# Fitting a minibinder to an acyl carrier protein

An oily patch with a charged rim sets a binder two chemical problems at once. It has to cover aromatic and aliphatic side chains with something of matching shape, while accommodating the acids and bases right beside them. Our target, an acyl carrier protein from a Gammaproteobacteria bacterium, presents just such a surface to an 84-residue minibinder.

Target sequence: MSQQIEDYIVTHIAERRGIAEGEVDRQADMFENGYIDSLAVFNMILLLEERFGVRLTEQTLVDPSIYTVHGLAATIGRQIAGT

Starting binder: QEEEEDEEVFEKKIDKVIPKSKDEEEAEPVLTELVKEIVKNRGKYPPKAVLVLLKRLIDFIREIYGEPAASEFIELLKEALAAQ

Computed backbone of the complex, before any changes:
């Protein structure tokens, strides 16, 4: 489940940045070196919430661990399992 | 600490624009202005702080003005992002 979500996120980032999916570092902080801006990440989170039927809380969003591709996918996977 | 102070300033700017009316149809022009301010100013603040504030704002709009108003704000935000 989280690998599927992770792949979905990678596709969106690669498309937005015009790069190959293999160039997306799944472990790097998405905001490092201006990789992706806050509104783009927020829009992606909204898309993920709609796609996977979850709603991330403010408490979740303050956790710095979610701002990697891997961390975001794992967080959404846990939310799905809890529903 | 200075990033936290910047976050607080950004939050206060957003709070000033938040609609005082509970009628969602009267709120639409204010929601459009909120989106413009967020898009204009997001680069001045830490990106994670902007993200948390957007979530707080959407949750506030939903709680006070209902789901249709929150959905309208979200759609306006998506349109502003697509225009970039």
């Amino acid at each position: 489940m989280s690998q599927q979500i992770e792949d979905y996120i990678v596709t969106h980032i690669a498309e937005r940045r015009g790069i190959a999916e293999g160039e997306v570092d799944r472990q790097a902080d998405m905001f490092e070196n201006g990789y992706i801006d806050s509104l783009a990440v927020f829009n992606m989170i909204l898309l993920l919430e709609e796609r996977f039927g979850v709603r991330l809380t403010e408490q979740t969003l303050v956790d710095p661990s979610i701002y990697t591709v891997h961390g975001l996918a794992a967080t959404i996977g846990r939310q799905i399992a809890g529903t | 600490q200075e990033e936290e102070e910047d976050e607080e300033v950004f939050e206060k700017k957003i709070d000033k624009v938040i609609p005082k009316s509970k009628d969602e149809e009267e709120a639409e022009p204010v929601l459009t202005e909120l989106v413009k301010e967020i898009v204009k100013n997001r680069g001045k603040y830490p990106p994670k702080a902007v993200l948390v504030l957007l979530k707080r704002l959407i949750d506030f709009i939903r709680e006070i003005y209902g789901e249709p108003a929150a959905s309208e704000f979200i759609e306006l935000l998506k349109e502003a992002l697509a225009a970039q």

All structures and binding effects here are computed, and would need experiments to confirm them.

At the outset, the binder's third helix lies across target Phe31, Phe42 and Leu61, while its fourth covers Leu39 and Leu46. Each mutant is built on and compared with the best design so far, the working design. Substitutions always refer to the binder.

## I58V

Carrying I58V, the binder is predicted to attach more firmly, and this becomes the working design. Valine rests against target Phe42 just as isoleucine did. Nearby, binder Leu77 picks up target Leu39, while binder Leu51 leaves Phe31. Removing a methyl group may let the helices settle differently.

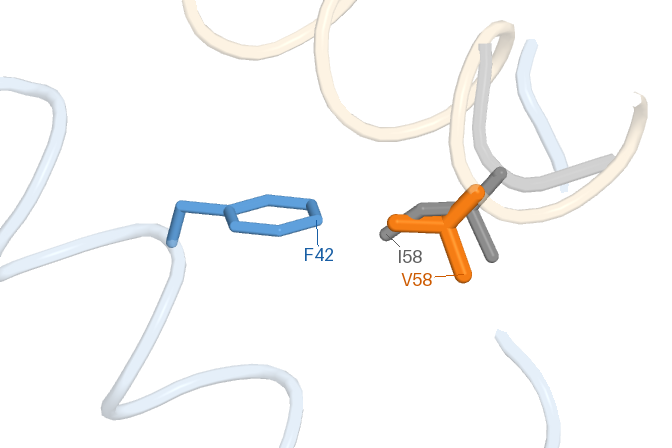
I58V beside target Phe42, with the old side chain in gray, the new one in orange and target residues in blue. Only one of the repeated predictions is pictured each time, with dashes for its possible hydrogen bonds; some don't hold up in repeat predictions, and the text doesn't count them.

## V52E/K55A

Computationally, V52E/K55A binds far less favorably, with no reliable bound arrangement, and is dropped. Binder Val52 had touched target Glu58, Leu61 and Val62, while Lys55 formed a salt bridge with Glu49 and a hydrogen bond to the Leu56 backbone. Alanine can make neither bond, and glutamate probably sits badly among oily residues and another acid.

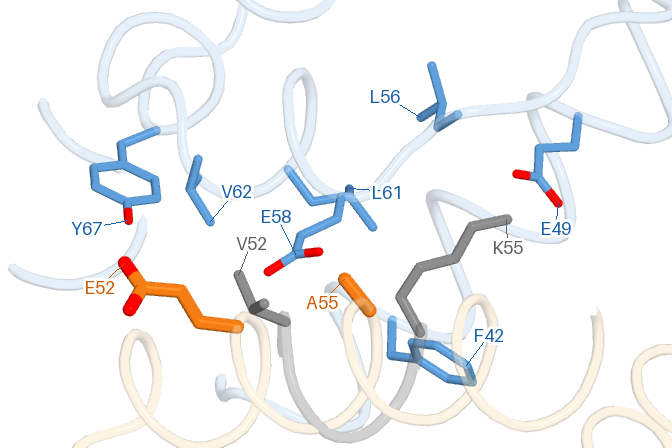
V52E/K55A with target Glu49, Leu56, Glu58, Leu61 and Val62.

## K55A

Predicted affinity after K55A alone is reduced, again without a dependable pose, so lysine stays. Its bonds to target Glu49 and Leu56 and its packing on Leu61 apparently matter in this design, despite the like charge of target Arg55 nearby. The paired mutant's steeper fall suggests that Glu52 added harm of its own.

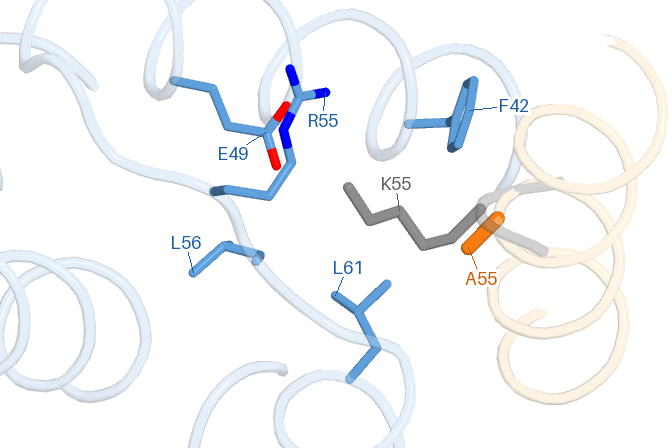
K55A with target Glu49, Arg55, Leu56 and Leu61.

## K78Q

K78Q is predicted to leave binding about where it was, and is not kept. Binder Lys78 only grazes target Asn43, whereas glutamine hydrogen-bonds to it. Two amides pair naturally, but such a bond may gain little over the bonds both could make to water.

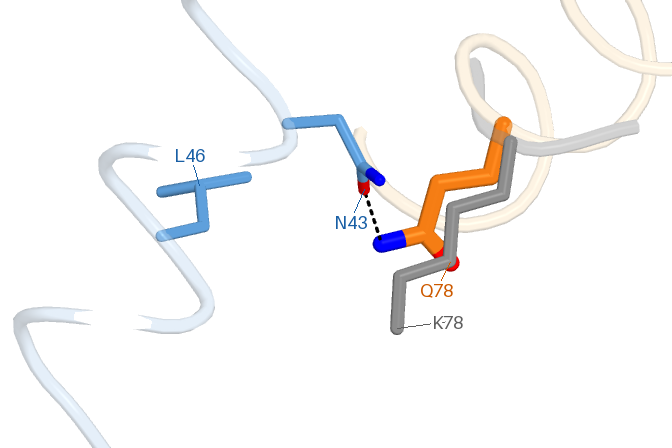
K78Q near target Asn43 and Leu46.

## V58I/L81I

With V58I/L81I, the binder is expected to hold about as firmly as the working design, which stands. The restored Ile58 still meets target Phe42. Ile81 retains target Leu39 and Asn43 but gives up leucine's reach to Arg16 and Ala40. Since isoleucine at 58 fared worse earlier, the two effects may be cancelling.

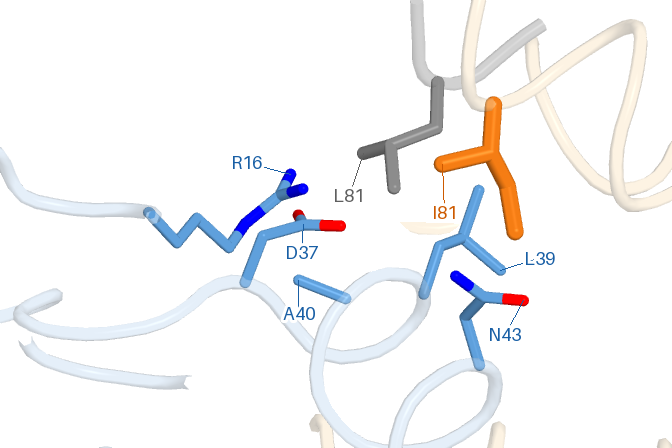
L81I with target Arg16, Leu39, Ala40 and Asn43.

## L51V/R56K

In the calculation, L51V/R56K binds more favorably and becomes the working design. Binder Leu51 had reached target Val41, Phe42, Ile45, Leu61 and Tyr67, while the shorter valine sits on Ser38, Val41 and Tyr67. Lys56 preserves arginine's salt bridge with target Glu58. A smaller residue at 51 may seat the helix more comfortably, but neither substitution is tested alone.

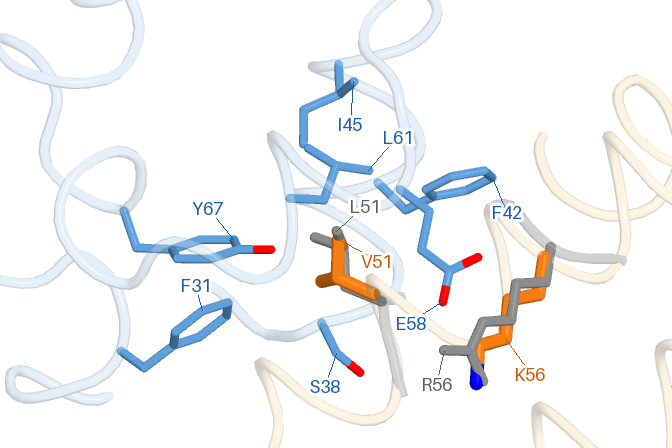
L51V/R56K with target Ser38, Phe42, Ile45, Glu58, Leu61 and Tyr67.

## I74L/Q84L

Modelled affinity after I74L/Q84L is essentially unchanged, and the pair is set aside. Binder Leu74 adds target Phe42 to the Leu46 contact that isoleucine already made. At the binder's tip, Gln84 skims target Asp37 and Leu39, and leucine merely brushes Leu39. The extra hydrophobic contact brings no evident reward.

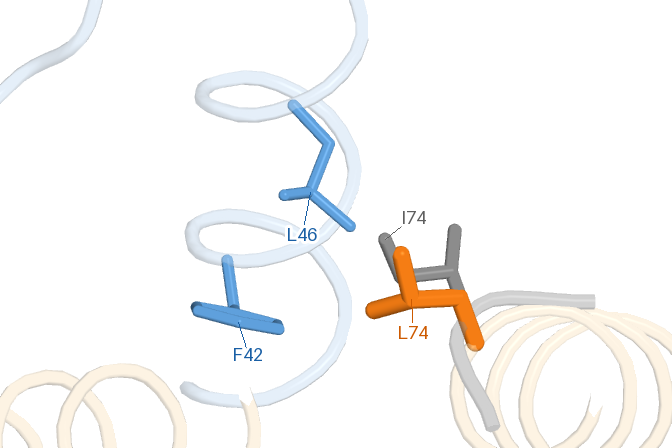
I74L beside target Phe42 and Leu46.

## K55A

Against the present working design, K55A is predicted to make little difference, and is not adopted. Binder Lys55 now touches target Thr57, Glu58 and Leu61 and bonds to the Leu56 backbone, while alanine scarcely reaches Phe42 and Leu61. In this background lysine has no salt bridge with Glu49 to lose, which may explain why the same substitution is now tolerated.

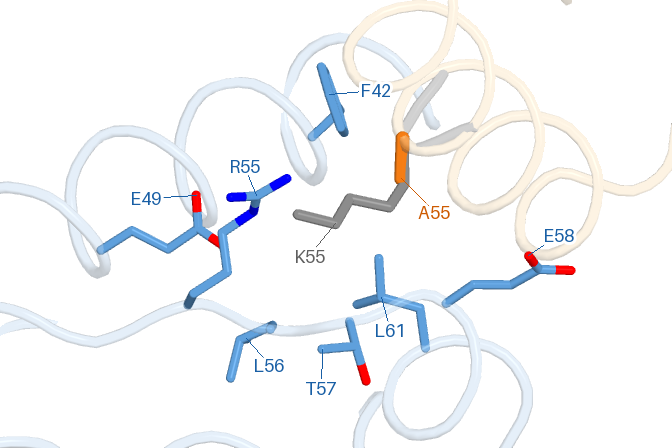
K55A with target Phe42, Leu56, Thr57, Glu58 and Leu61.

## K55E

Carrying K55E, the binder is predicted to attach far less firmly, so it is rejected. Glutamate might seem a natural partner for target Arg55, yet it touches only Val62. Lysine's contacts vanish, and binder Val51 loses target Val41. Because alanine is tolerated here, the likely problem is negative charge near target Glu49 and Glu58.

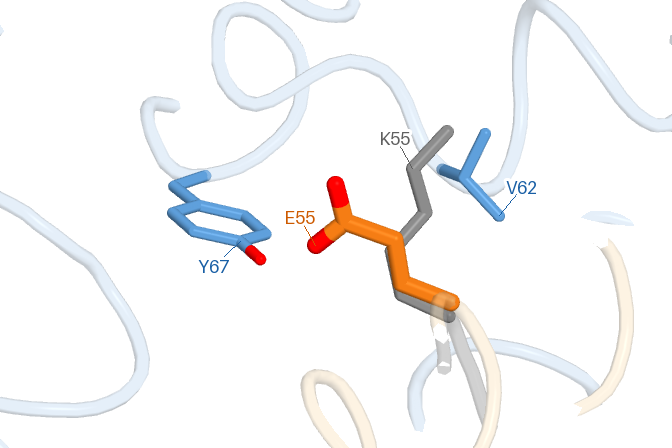
K55E with target Val62 and Tyr67, the old binder laid onto the new pose.

## R42A/K78Q

Computationally, R42A/K78Q binds better than the working design and replaces it. Binder Ala42 surrenders arginine's salt bridge with target Asp37 but stays against Leu39. Gln78 again hydrogen-bonds to target Asn43, and binder Pro47 gains contact with Ser38. K78Q alone was neutral, which hints that shedding the bulky arginine helps, but that test used an earlier background, so the credit stays with the pair.

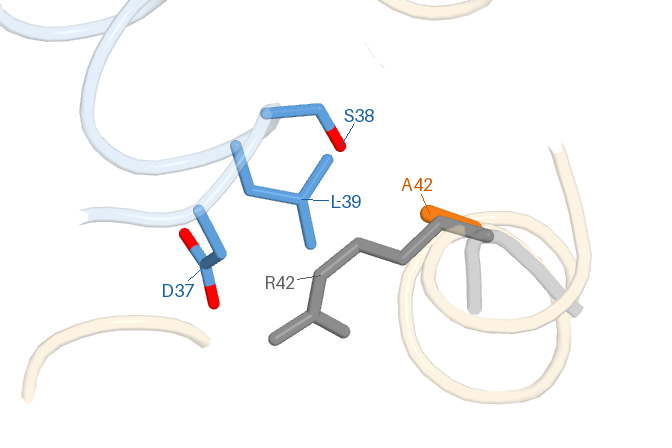
R42A with target Asp37, Ser38 and Leu39.

## V52Y

Predicted affinity after V52Y is lower, and valine stays. Tyrosine keeps valine's contacts with target Leu61 and Val62 and extends to Glu58. The lost ground is not obvious from those contacts, though a large ring may fit this spot less neatly than a compact aliphatic group.

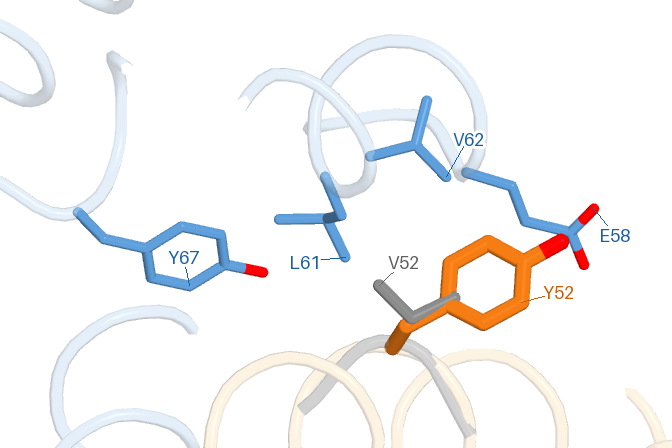
V52Y with target Glu58, Leu61 and Val62.

## L54K/R62Y

L54K/R62Y is predicted to make a much poorer binder, with no trustworthy pose, and is discarded. Binder Leu54 had lain against target Phe42, and Arg62 near the like charge of target Arg55. Burying lysine's charge in the oily center is a plausible cause, although tyrosine's share is unknown.

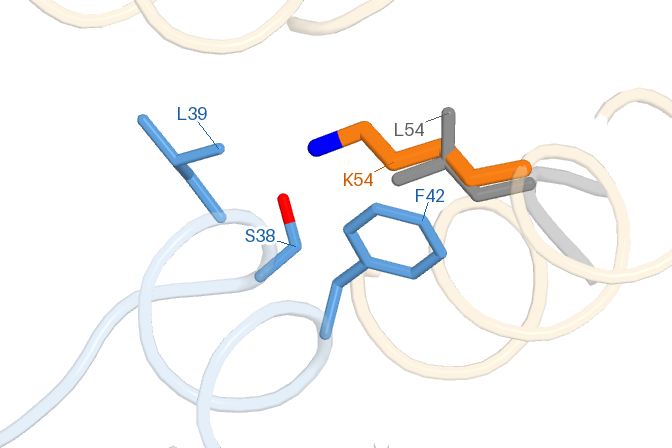
L54K with target Ser38, Leu39 and Phe42.

## V58Y

With V58Y, the binder is expected to grip less firmly, so valine remains. Tyrosine reaches target Leu46 as well as Phe42, but its neighbors shift: binder Lys55 now meets those same residues, and Leu81 loses target Asn43. Since valine also beat isoleucine, this position seems to have little room to spare.

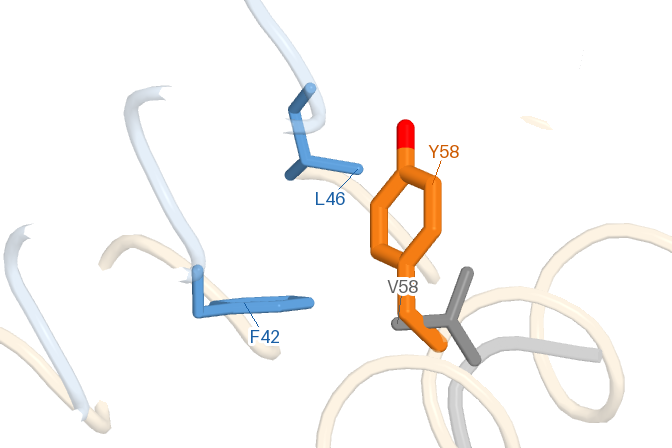
V58Y against target Phe42 and Leu46.

## P47R/R62M

In the model, P47R/R62M binds far less favorably and is dropped. Binder Pro47 had nestled against target Phe31 and Ser38. Arginine still touches Phe31 and makes hydrogen bonds with both residues, while Met62 escapes target Arg55's like charge but finds no steady partner. These contacts do not explain the fall. Proline's rigid shape may matter, or Arg62 may, since both mutants that replace it fare badly.

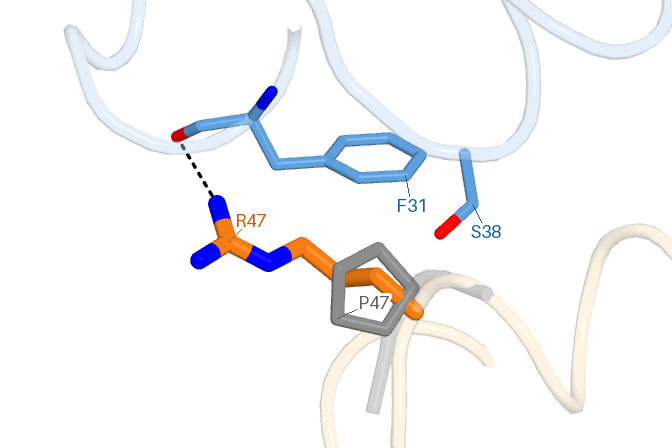
P47R with target Phe31 and Ser38.

## K48L

Computed affinity after K48L is sharply reduced, and lysine is retained. Binder Lys48 lays its hydrocarbon stem on target Phe31 and Tyr67 while its charged tip pairs with Asp29. Leucine touches Ile66 and Tyr67 instead, and binder Val51 slips off target Ser38 and Tyr67. Lysine's combination of oily stem and charge appears to hold this end of the helix in place.

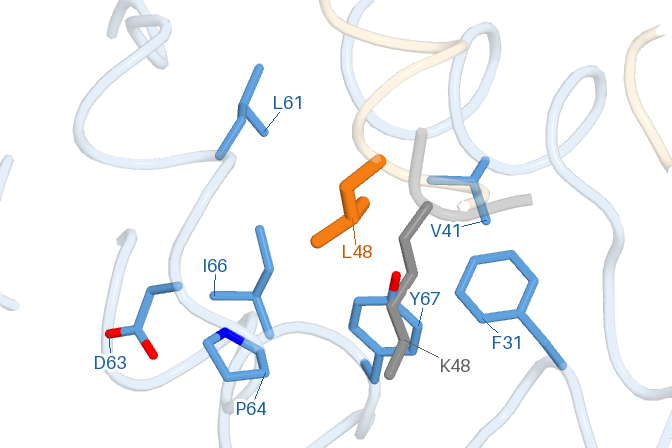
K48L with target Phe31, Ile66 and Tyr67.

## L54I/K55Q

L54I/K55Q is predicted to leave the binder about as good as before, and is not carried forward. Binder Ile54 takes over leucine's contact with target Phe42. Gln55 keeps target Leu61, losing both the Leu56 hydrogen bond and the like charge next to Arg55. This fits a hydrophobic preference at 54 and a tolerance for neutral residues at 55.

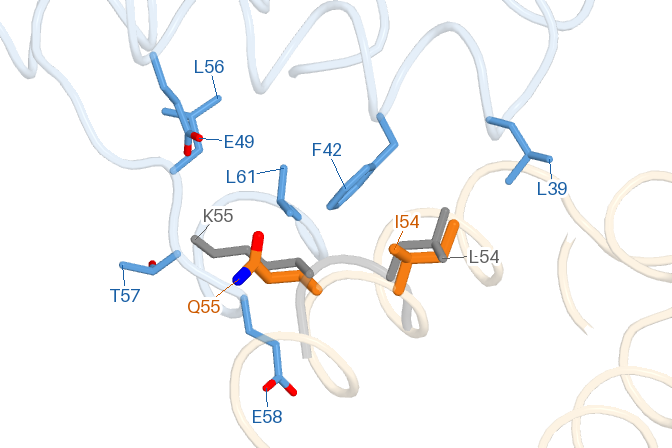
L54I/K55Q with target Phe42, Leu56, Thr57 and Leu61.

## L81I

Carrying L81I alone, the binder is predicted to attach more firmly, and the substitution is kept. Isoleucine touches target Leu39 and Asn43, just as leucine does in the working design, so the contacts leave the gain unexplained. Branching closer to the backbone may simply give a better fit.

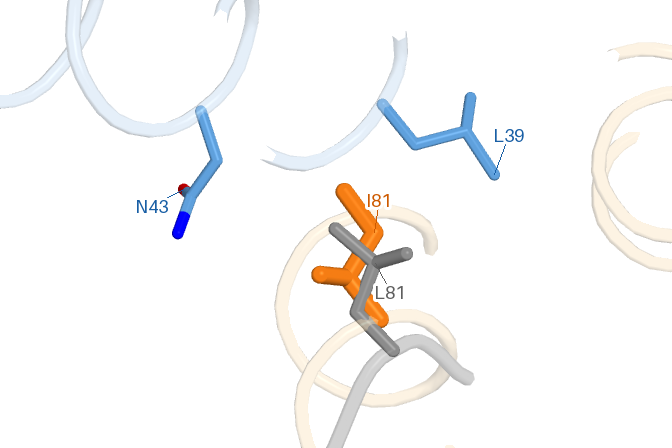
L81I against target Leu39 and Asn43.

## What the predictions favor

The best design carries R42A/L51V/R56K/I58V/K78Q/L81I. It is predicted to bind far better than the starting binder, with a confidently modelled interface.

Final binder: QEEEEDEEVFEKKIDKVIPKSKDEEEAEPVLTELVKEIVKNAGKYPPKAVVVLLKKLVDFIREIYGEPAASEFIELLQEAIAAQ

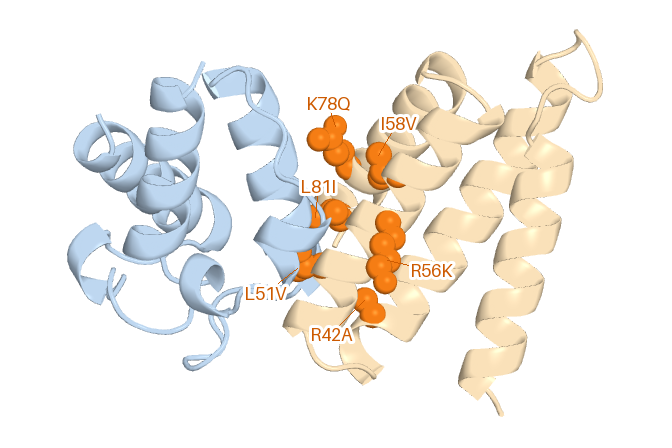
The final complex, with the target in pale blue, the binder in pale orange and side chains that differ from the start as orange spheres.

The predictions favor compact aliphatic side chains over the target's oily center. Binder Val51 covers target Val41 and Tyr67, Val52 covers Leu61 and Val62, and Leu54, Val58 and Leu77 gather around Phe42. Binder Ile74 meets target Leu46, while Ala42 and Ile81 flank Leu39.

At the rim, they favor lysine at binder position 48, paired with target Asp29 and lying across Phe31 and Tyr67. Binder Lys56 sits by target Glu58, and Gln78 offers Asn43 an amide. Position 55 takes lysine or, in the later designs, a neutral residue. Pro47 and Arg62 are safest left alone, although neither is tested singly.

The things to avoid are leucine at 48, an acid at 55, tyrosine at 52 or 58, and probably charges at 52 or 54. On this surface, a snug fit and well-placed charge appear to matter more than extra contacts.